# Shaping a nanobody interface, substitution by substitution

The starting design is a nanobody that sits against a patch of strand, loop and helix on its target, the UPF0102 protein D5S17_23030 from Pseudonocardiaceae. All structures and binding outcomes here are a model's predictions, not measurements.

Target sequence: MTTTATAELGTAGEQLATDHLTGHGMVILARNWRGRNGELDVIATDGDQLIVCEVKTRRAATVALPEDAVDDAKARRIRTLAQEWLDSHGLNACAVRYDIIAIIWPPDGTPQLRHIEEAF

Starting nanobody: EVQLQESGGGLVQAGGSLRLSCAASGSSVKDNFQGWYRQAPGKQREVVAVIFKDGIIYYVDSVKGRFTISRDNAKNTVYLQMNSLKPEDTAVYYCNVLRGFNFSRQEWGKGTLVTVSS

The two are predicted to dock like this:
């Protein structure tokens, strides 16, 4: 898989994830938002809370671990970035939910999407 | 079922102002999540401003300080006051009432065109 092919897969996966979120009644507020120490993939809302969604896309499932895991260090980074975003928009009182969207997109197949709500 | 009608668009010189209206029927705006969105030619529809159910307001950075979203529950109408308009604000503007899990239906109106000339 070339670097360009990897970037195209990630972009396609994020588009699929945002289409999924909007199809379920959410509004996308930001994509690929860069804070001081990292990036948030998708920031959305259902009108009651902020939903910060990590998007993971790959060509095939592995047999090792669920592709949907976020380790404790990354979870802490994501929460810190989410607070930074909230501060920058005056939304500090807004509740936040952290989701994972895991996509398996075979080269010649239909992508399969799993949306894990409140994943961390 | 919600029916939405946007109005108030038009041609305006840079630095000017417009007030957009979104009249809703079939559902009350006071109990719903509402927003204004825009789509410039060749671009995806993007959020402009959102009123959360609890009254917290979000504005995208490019319009913060220039645009004000509000609602009039008695008239069942949401407004977008647009001041200090710039050519990059040119787009079709849409309003929407976000309600739960059924957002994919015909919840978008025709929109109202705003053209800002330099």
């Amino acid at each position: 898989m070339t670097t360009t092919a990897t970037a195209e897969l990630g972009t396609a996966g994020e588009q699929l994830a945002t289409d999924h979120l909007t199809g379920h009644g959410m509004v996308i507020l930001a994509r690929n938002w860069r804070g001081r120490n990292g990036e948030l993939d998708v920031i959305a809302t259902d009108g009651d809370q902020l939903i910060v969604c990590e998007v993971k896309t790959r060509r095939a499932a592995t047999v090792a671990l669920p592709e949907d895991a976020v380790d404790d260090a990354k979870a802490r980074r994501i929460r810190t970035l989410a607070q930074e975003w909230l501060d920058s928009h005056g939304l500090n009182a807004c509740a936040v939910r952290y989701d994972i969207i895991a996509i398996i997109w075979p080269p010649d197949g239909t992508p399969q999407l799993r949306h894990i709500e409140e994943a961390f | 079922e919600v029916q939405l009608q946007e109005s108030g668009g038009g041609l305006v010189q840079a630095g000017g102002s417009l007030r957009l209206s979104c009249a809703a029927s079939g559902s009350s705006v006071k109990d719903n999540f509402q927003g204004w969105y825009r789509q410039a030619p060749g671009k995806q529809r993007e959020v402009v401003a959102v009123i959360f159910k609890d009254g917290i307001i979000y504005y995208v950075d490019s319009v913060k300080g220039r645009f004000t979203i509000s609602r009039d529950n008695a008239k069942n109408t949401v407004y977008l006051q647009m001041n200090s308009l710039k050519p990059e604000d040119t787009a079709v503007y849409y309003c929407n009432v976000l309600r739960g899990f059924n957002f994919s239906r015909q919840e978008w109106g025709k929109g109202t065109l705003v053209t800002v000339s330099s």

Numbering runs sequentially along each chain, rather than by an antibody scheme. Of the nanobody's three binding loops, CDR2 makes the broadest contact. Its Phe52 and Lys53 meet the target's Thr45 to Asp48 segment, while its Ile56 and Tyr58 lie near a target helix carrying Trp85 and His89. Phe33 of CDR1 and Leu98 of CDR3 both rest on target Val27, and framework residues Asp61 and Lys64 hydrogen-bond to the helix. Each step alters the nanobody, starting from the best design so far, and is compared with that design.

## 1. Ile56Tyr

Ile56 in CDR2 rests against target Leu91. Replacing it with tyrosine is predicted to weaken binding, so isoleucine stays. The model cannot place the variant reliably, but a long aromatic side chain may fit poorly beside this target loop.

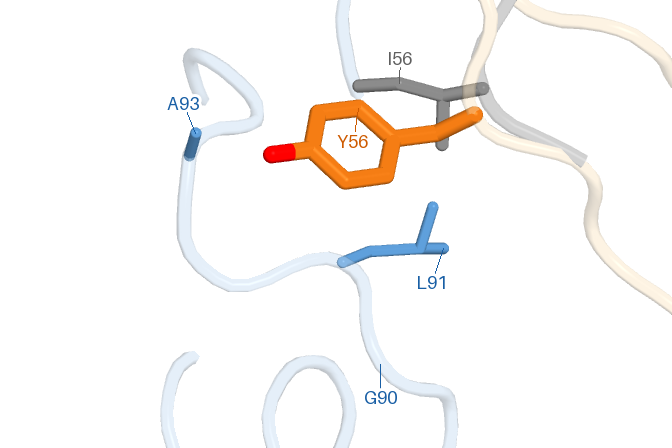
Ile56Tyr near target Gly90, Leu91 and Ala93, with the old side chain in gray, the new one in orange and target residues in blue. Throughout, dashed lines are the polar contacts of just the one model drawn; the text counts only contacts that most of the models share.

## 2. Tyr58Arg

Tyr58 nestles among target Leu29, Trp85, His89 and Leu91 and hydrogen-bonds to the Leu29 backbone. Arginine here is computed to be unfavorable and is dropped. No dependable structure emerges; a flexible, charged side chain is probably a poor substitute for a ring in this largely hydrophobic site.

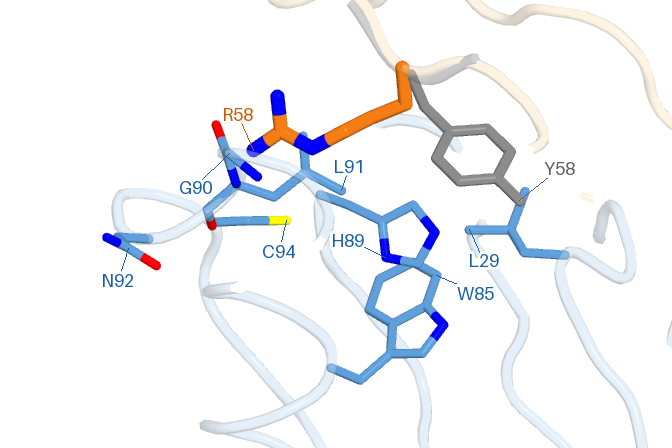
Tyr58Arg, overlaid on the earlier design's pose, near target Leu29, Trp85, His89 and Leu91.

## 3. Lys53Tyr + Ile57Trp

In CDR2, Lys53 forms a salt bridge with target Asp48, while Ile57 only grazes target Leu91. The pair is predicted to weaken binding greatly and is discarded. The variant's placement is uncertain. Tyrosine cannot supply the positive charge and tryptophan adds considerable bulk, so either could be responsible.

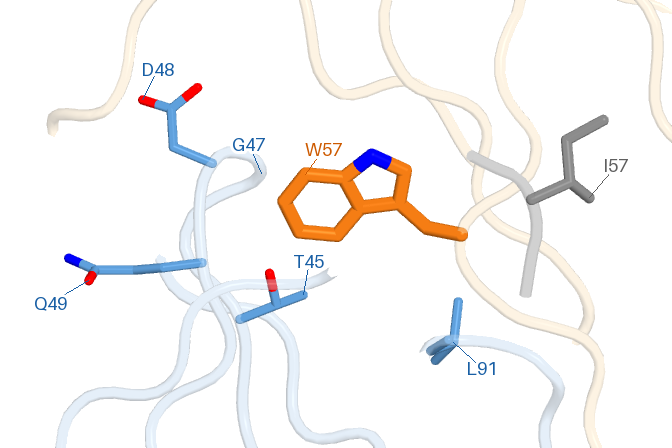
Ile57Trp, overlaid on the earlier design's pose, near target Thr45, Gly47, Asp48, Gln49 and Leu91.

## 4. Phe52Met + Phe101Arg

Phe52 lies against target Thr45 and Gly47, and Phe101 in CDR3 brushes target His24. Together, the substitutions are predicted to strengthen binding, and both are carried forward.

Met52 keeps the same partners, while Arg101 lightly touches target Asp46. Flexible methionine may follow the surface more closely, and arginine may suit the acidic loop, but their contributions cannot be separated.

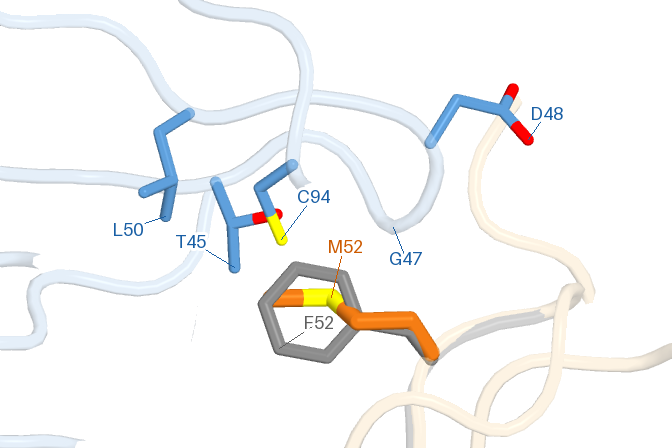
Phe52Met beside target Thr45, Gly47, Asp48 and Cys94.

## 5. Lys53Arg + Ser104Pro

Lys53 now contacts target Gly47 and Asp48, with a backbone hydrogen bond to the first and a salt bridge to the second. Ser104 in CDR3 scarcely reaches target Gly23. This combination is predicted to stabilize the complex and becomes the best design so far.

Arg53 retains both bonds and adds a hydrogen bond to the backbone of target Asp46. Pro104 settles on target Gly25, and binder Leu98 gains contact with target Asp46. Arginine's extra hydrogen-bond donors could explain the gain, as could proline's stiffening of CDR3.

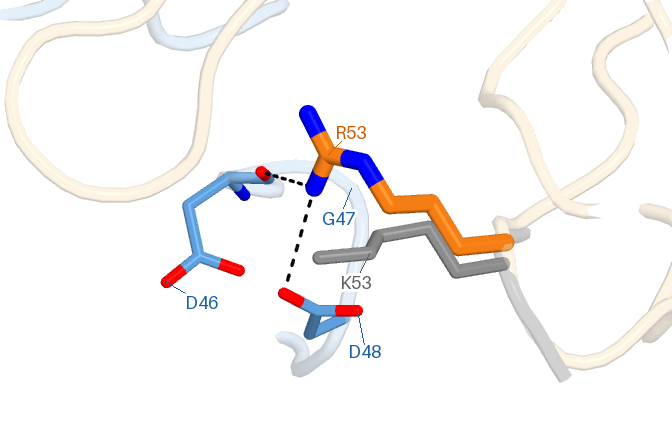
Lys53Arg beside target Asp46, Gly47 and Asp48.

## 6. Tyr58Asp

Tyr58 still sits among target Leu29, Trp85, His89 and Leu91. With aspartate there, the nanobody is far less likely to bind, by the model, and tyrosine is retained. There is no trustworthy pose to inspect, but losing the ring and putting a carboxylate among nonpolar groups are both plausible costs.

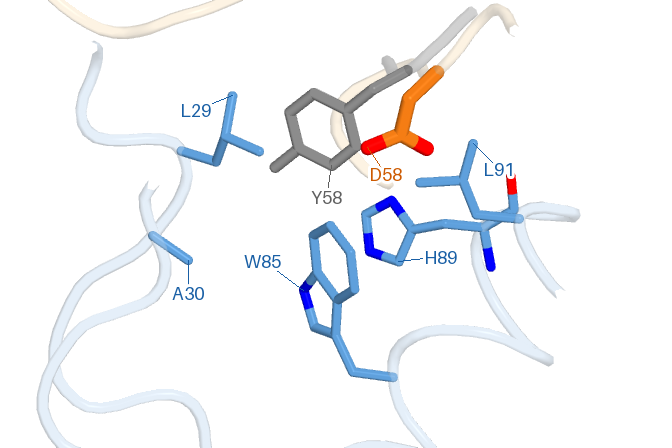
Tyr58Asp with target Leu29, Trp85, His89 and Leu91.

## 7. Leu98Val

Leu98 in CDR3 leans on target Asp46. Shortening it to valine is computed to be favorable, and the substitution is kept.

Val98 contacts target Gly25 instead. Elsewhere, binder Phe33, Val47 and Met52 pick up contacts with target Asp46, Val27 and Cys94, respectively, while binder Arg53 loses its packing against target Gly47. The smaller side chain may let the whole interface settle differently.

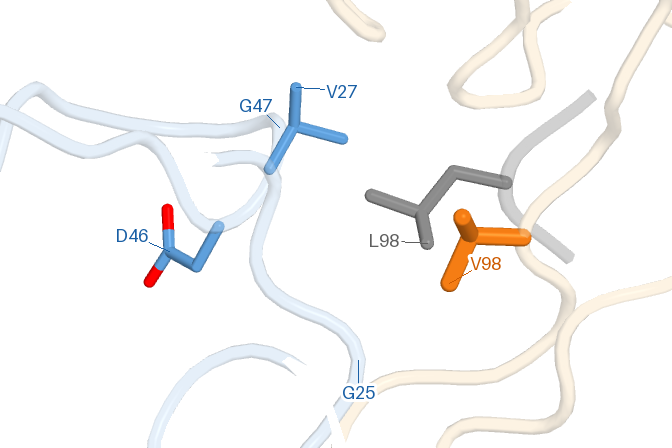
Leu98Val near target Gly25, Val27, Asp46 and Gly47.

## 8. Ile56Val + Tyr58Gly

Ile56 now touches target Cys94, and Tyr58 occupies its site beside target Leu29 and Trp85. Trimming both is predicted to destabilize the complex severely, so neither change is kept.

Val56 meets target Leu91, while Gly58 only skims target His89 and Leu91. Binder Tyr59 gains a backbone hydrogen bond with target His89, but binder Phe33, Val47 and Met52 all lose some packing. Removing the ring probably leaves a gap, though valine may also contribute.

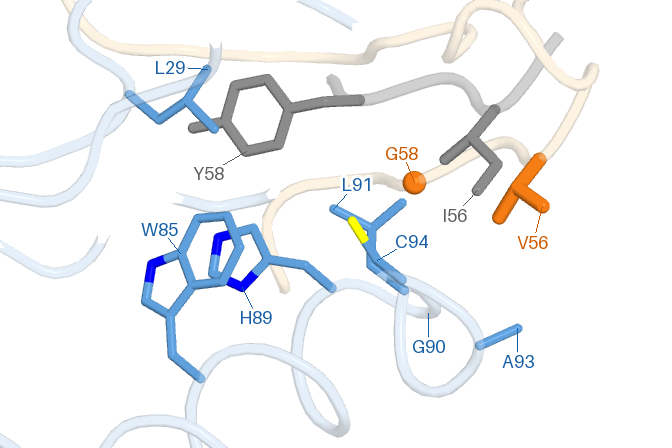
Ile56Val + Tyr58Gly near target Leu29, Trp85, His89, Leu91 and Cys94.

## 9. Met52His + Tyr58Leu

Met52 spans target Thr45, Gly47 and Cys94, while Tyr58 lies between the target's Leu29 strand and Trp85 helix. A large loss of binding is predicted, and the pair is set aside. The model offers no reliable arrangement. Histidine is more polar and rigid than methionine, and leucine lacks a flat aromatic face; either difference could matter.

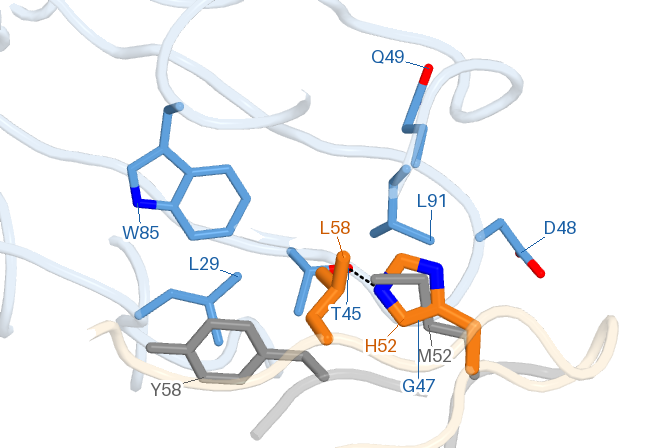
Met52His + Tyr58Leu near target Leu29, Thr45, Gly47, Trp85 and Leu91.

## 10. Tyr58Ser

Tyr58 offers both a ring, surrounded by target Leu29, Trp85, His89 and Leu91, and a hydroxyl. Serine, which keeps only a hydroxyl, is predicted to weaken binding and is not adopted.

Ser58 makes just glancing contact with target Leu29, Trp85 and Leu91, and binder Val98 loses its packing against target Gly25. Serine appears too short to fill the site.

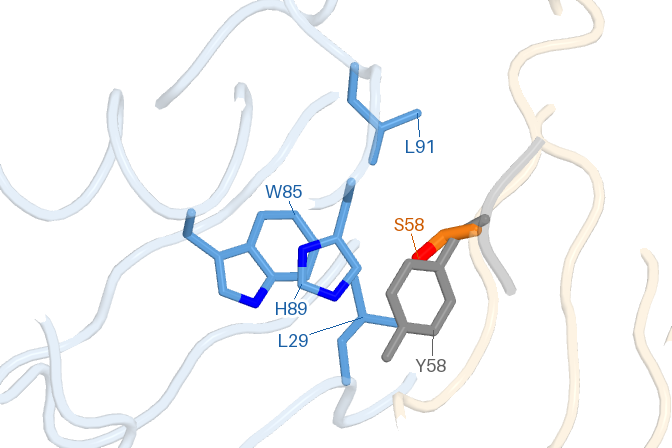
Tyr58Ser among target Leu29, Trp85, His89 and Leu91.

## 11. Arg53Ser + Arg101Lys

In the best design so far, both arginines form salt bridges with target Asp48, and Arg53 also hydrogen-bonds to the target backbone at Asp46 and Gly47. The double substitution is computed to be strongly unfavorable, so the arginines remain.

Ser53 hydrogen-bonds to target Gly47 and Asp48, but Lys101 finds no lasting partner. Binder Pro104 and Gln106 also lose their contacts with target Gly25 and Thr22, respectively. Neutral hydrogen bonds apparently do not make up for the lost charge pairing.

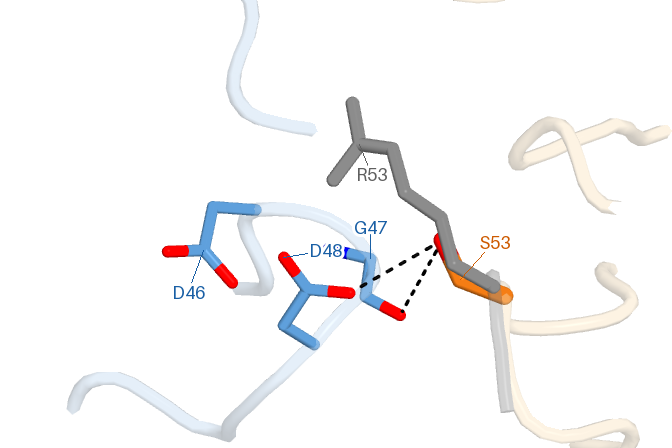
Arg53Ser beside target Asp46, Gly47 and Asp48.

## 12. Phe33Glu + Arg101Ile

Phe33 in CDR1 covers target Val27, Thr45, Asp46 and Gly47, while Arg101 pairs with target Asp48. By the model, this variant is much less likely to bind, and it is rejected. Its contacts cannot be assigned with confidence. Adding a negative charge and removing a positive one beside an acidic loop may compound the loss of aromatic packing.

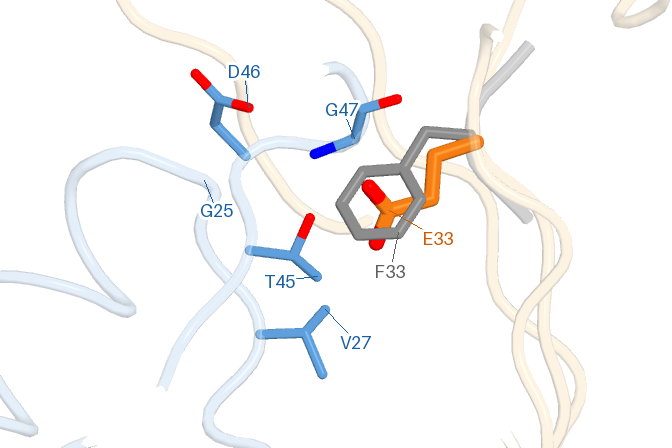
Phe33Glu, overlaid on the earlier design's pose, near target Val27, Thr45, Asp46 and Gly47.

## 13. Phe33Arg + Arg101Asp

Here a positive charge replaces the Phe33 ring over target Val27, and a negative one replaces Arg101 beside target Asp48. The pair is predicted to destabilize the complex greatly and is dropped. Again the pose is unresolved. Asp101 could repel target Asp48, and binder position 33 may need a nonpolar face, but neither effect is isolated.

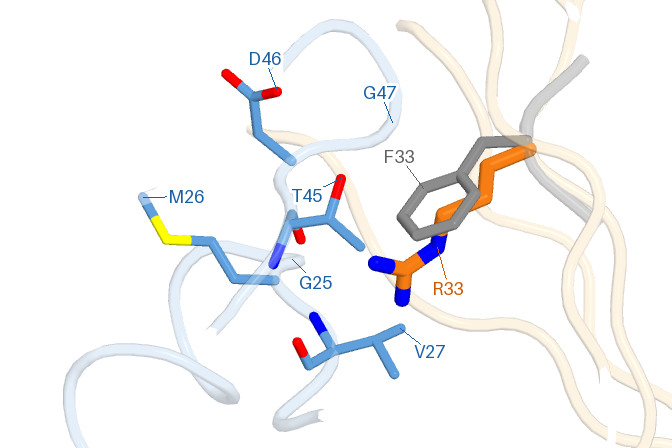
Phe33Arg, overlaid on the earlier design's pose, near target Gly25, Val27, Thr45 and Asp46.

## 14. Arg53Ser + Tyr58Asp

Arg53 grips the target's Asp46 to Asp48 loop, and Tyr58 fills the site at target Leu29 and Trp85. Changing both is predicted to weaken binding sharply, leaving the best design so far in place. No convincing pose is found. Tyr58Asp alone is highly unfavorable in step 6, so this result says little about serine.

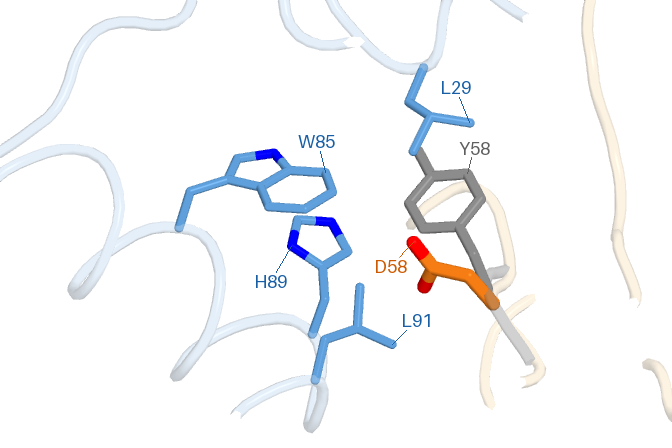
Tyr58Asp, overlaid on the earlier design's pose, with target Leu29, Trp85, His89 and Leu91.

## 15. Arg101Lys

Arg101 lies against target Asp48 and forms a salt bridge with it. Lysine leaves predicted binding about the same, and arginine stays.

Lys101 only brushes target Asp48, which suggests that this salt bridge contributes little. It also points to Arg53Ser as the likelier cause of the loss in step 11, alone or in combination with the lysine.

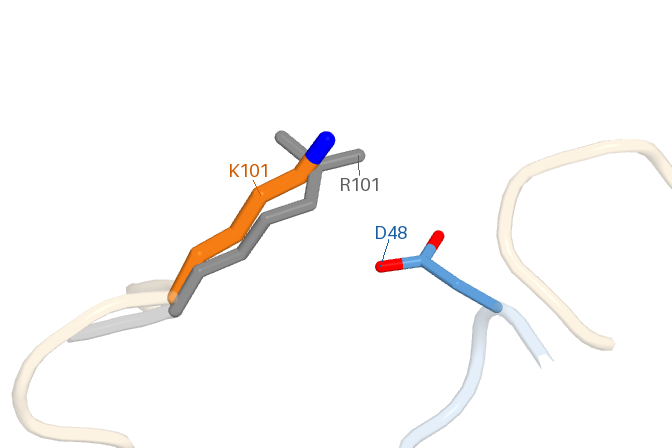
Arg101Lys beside target Asp48.

## 16. Arg101Tyr

Tyrosine removes the charge that Arg101 presents to target Asp48. The substitution is computed to be roughly neutral and is not carried forward.

Tyr101 has no persistent target contact, binder Pro104 loses its packing against target Gly25, and binder Gln106 loses its hydrogen bond to target Thr22. These CDR3 contacts seem to be secondary.

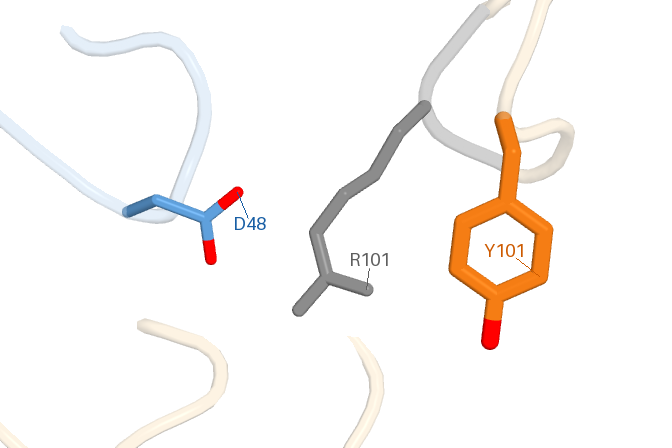
Arg101Tyr beside target Asp48.

## 17. Pro104Ala

Pro104 rests on target Gly25. With alanine, the nanobody is about as likely to bind, by the model, and proline is retained. Ala104 merely grazes target His24 and Gly25. Since proline appears dispensable here, Lys53Arg is the more plausible source of the gain in step 5.

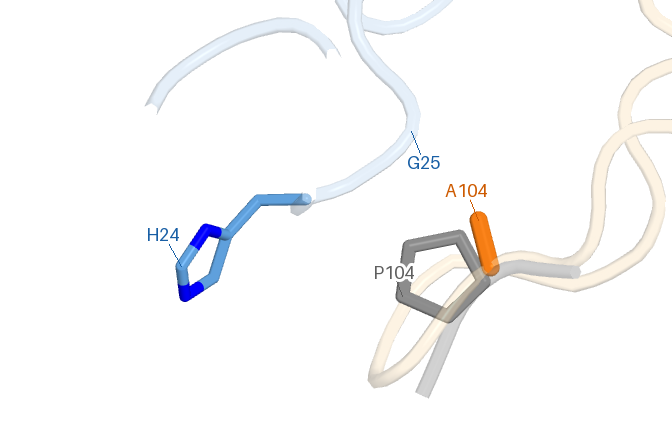
Pro104Ala near target His24 and Gly25.

## 18. Tyr58Gly

Glycine removes the side chain with which Tyr58 meets target Leu29, Trp85, His89 and Leu91. The change is computed to be highly unfavorable and is discarded.

Gly58 makes only faint contact with target His89, Gly90 and Leu91. Binder Val50, Met52 and Arg53 find new packing partners, but the losses seen in step 8 recur. An emptied site is the likely cause, and it could account for that earlier result without Ile56Val.

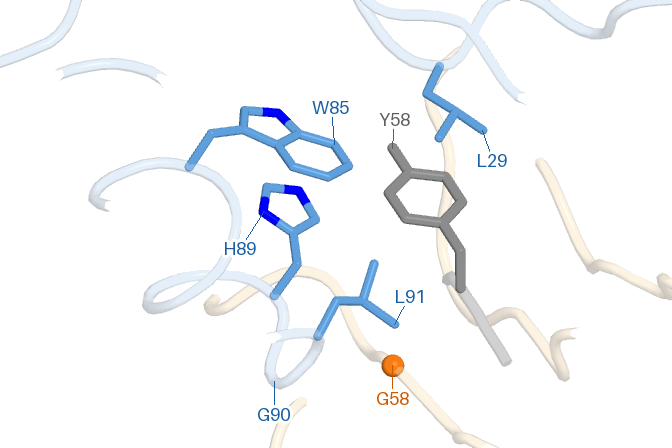
Tyr58Gly among target Leu29, Trp85, His89, Gly90 and Leu91.

## 19. Tyr58Phe

Tyr58 hydrogen-bonds to the backbone of target Leu29 and presses its ring against that residue and target Trp85, His89 and Leu91. Removing just the hydroxyl is predicted to strengthen binding, and phenylalanine is kept.

Phe58 still contacts target Leu29, Trp85 and His89, but gives up the hydrogen bond and the packing against target Leu91. The contacts alone do not explain the gain. Possibly the hydrogen bond does not repay the cost of stripping water from the hydroxyl, or the ring seats better without it.

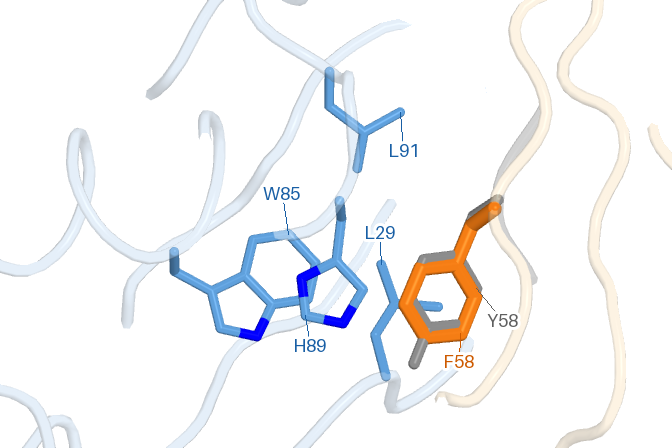
Tyr58Phe among target Leu29, Trp85, His89 and Leu91.

## The resulting design and what the target favors

The best design overall carries Phe52Met + Lys53Arg + Tyr58Phe + Leu98Val + Phe101Arg + Ser104Pro. Its interface is modelled with confidence, and it is predicted to bind far better than the starting nanobody.

Final sequence: EVQLQESGGGLVQAGGSLRLSCAASGSSVKDNFQGWYRQAPGKQREVVAVIMRDGIIFYVDSVKGRFTISRDNAKNTVYLQMNSLKPEDTAVYYCNVVRGRNFPRQEWGKGTLVTVSS

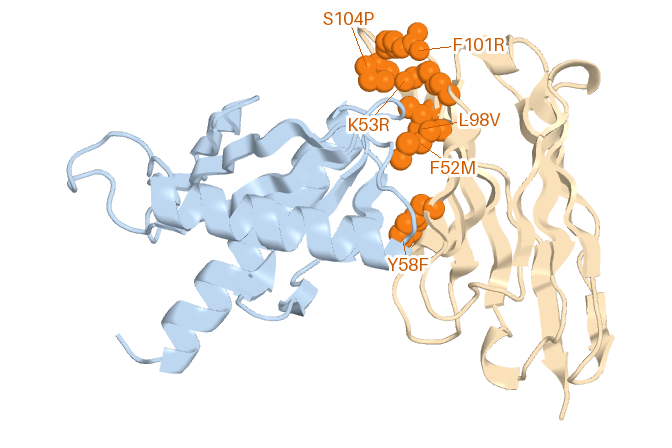
The whole final complex, with the target in pale blue, the binder in pale orange and side chains that differ from the start as orange spheres.

The predictions favor a binder anchored through CDR2 at two chemically different sites. Binder position 58 calls for an aromatic ring against target Leu29, Trp85 and His89, with phenylalanine ahead of tyrosine. Binder position 53 appears to need a long, positive side chain, preferably arginine, for the target's acidic Asp46 to Asp48 loop, though that evidence comes from paired substitutions.

Around these anchors, the favored binder has nonpolar side chains: valine rather than leucine at 98, isoleucine rather than tyrosine at 56, and Phe33 and Met52, neither of which is tested alone. Its positions 101 and 104 tolerate the single substitutions tried. The predictions argue against small or charged side chains at binder position 58 and, less directly, against placing a charge at 33 or removing the positive charge at 53.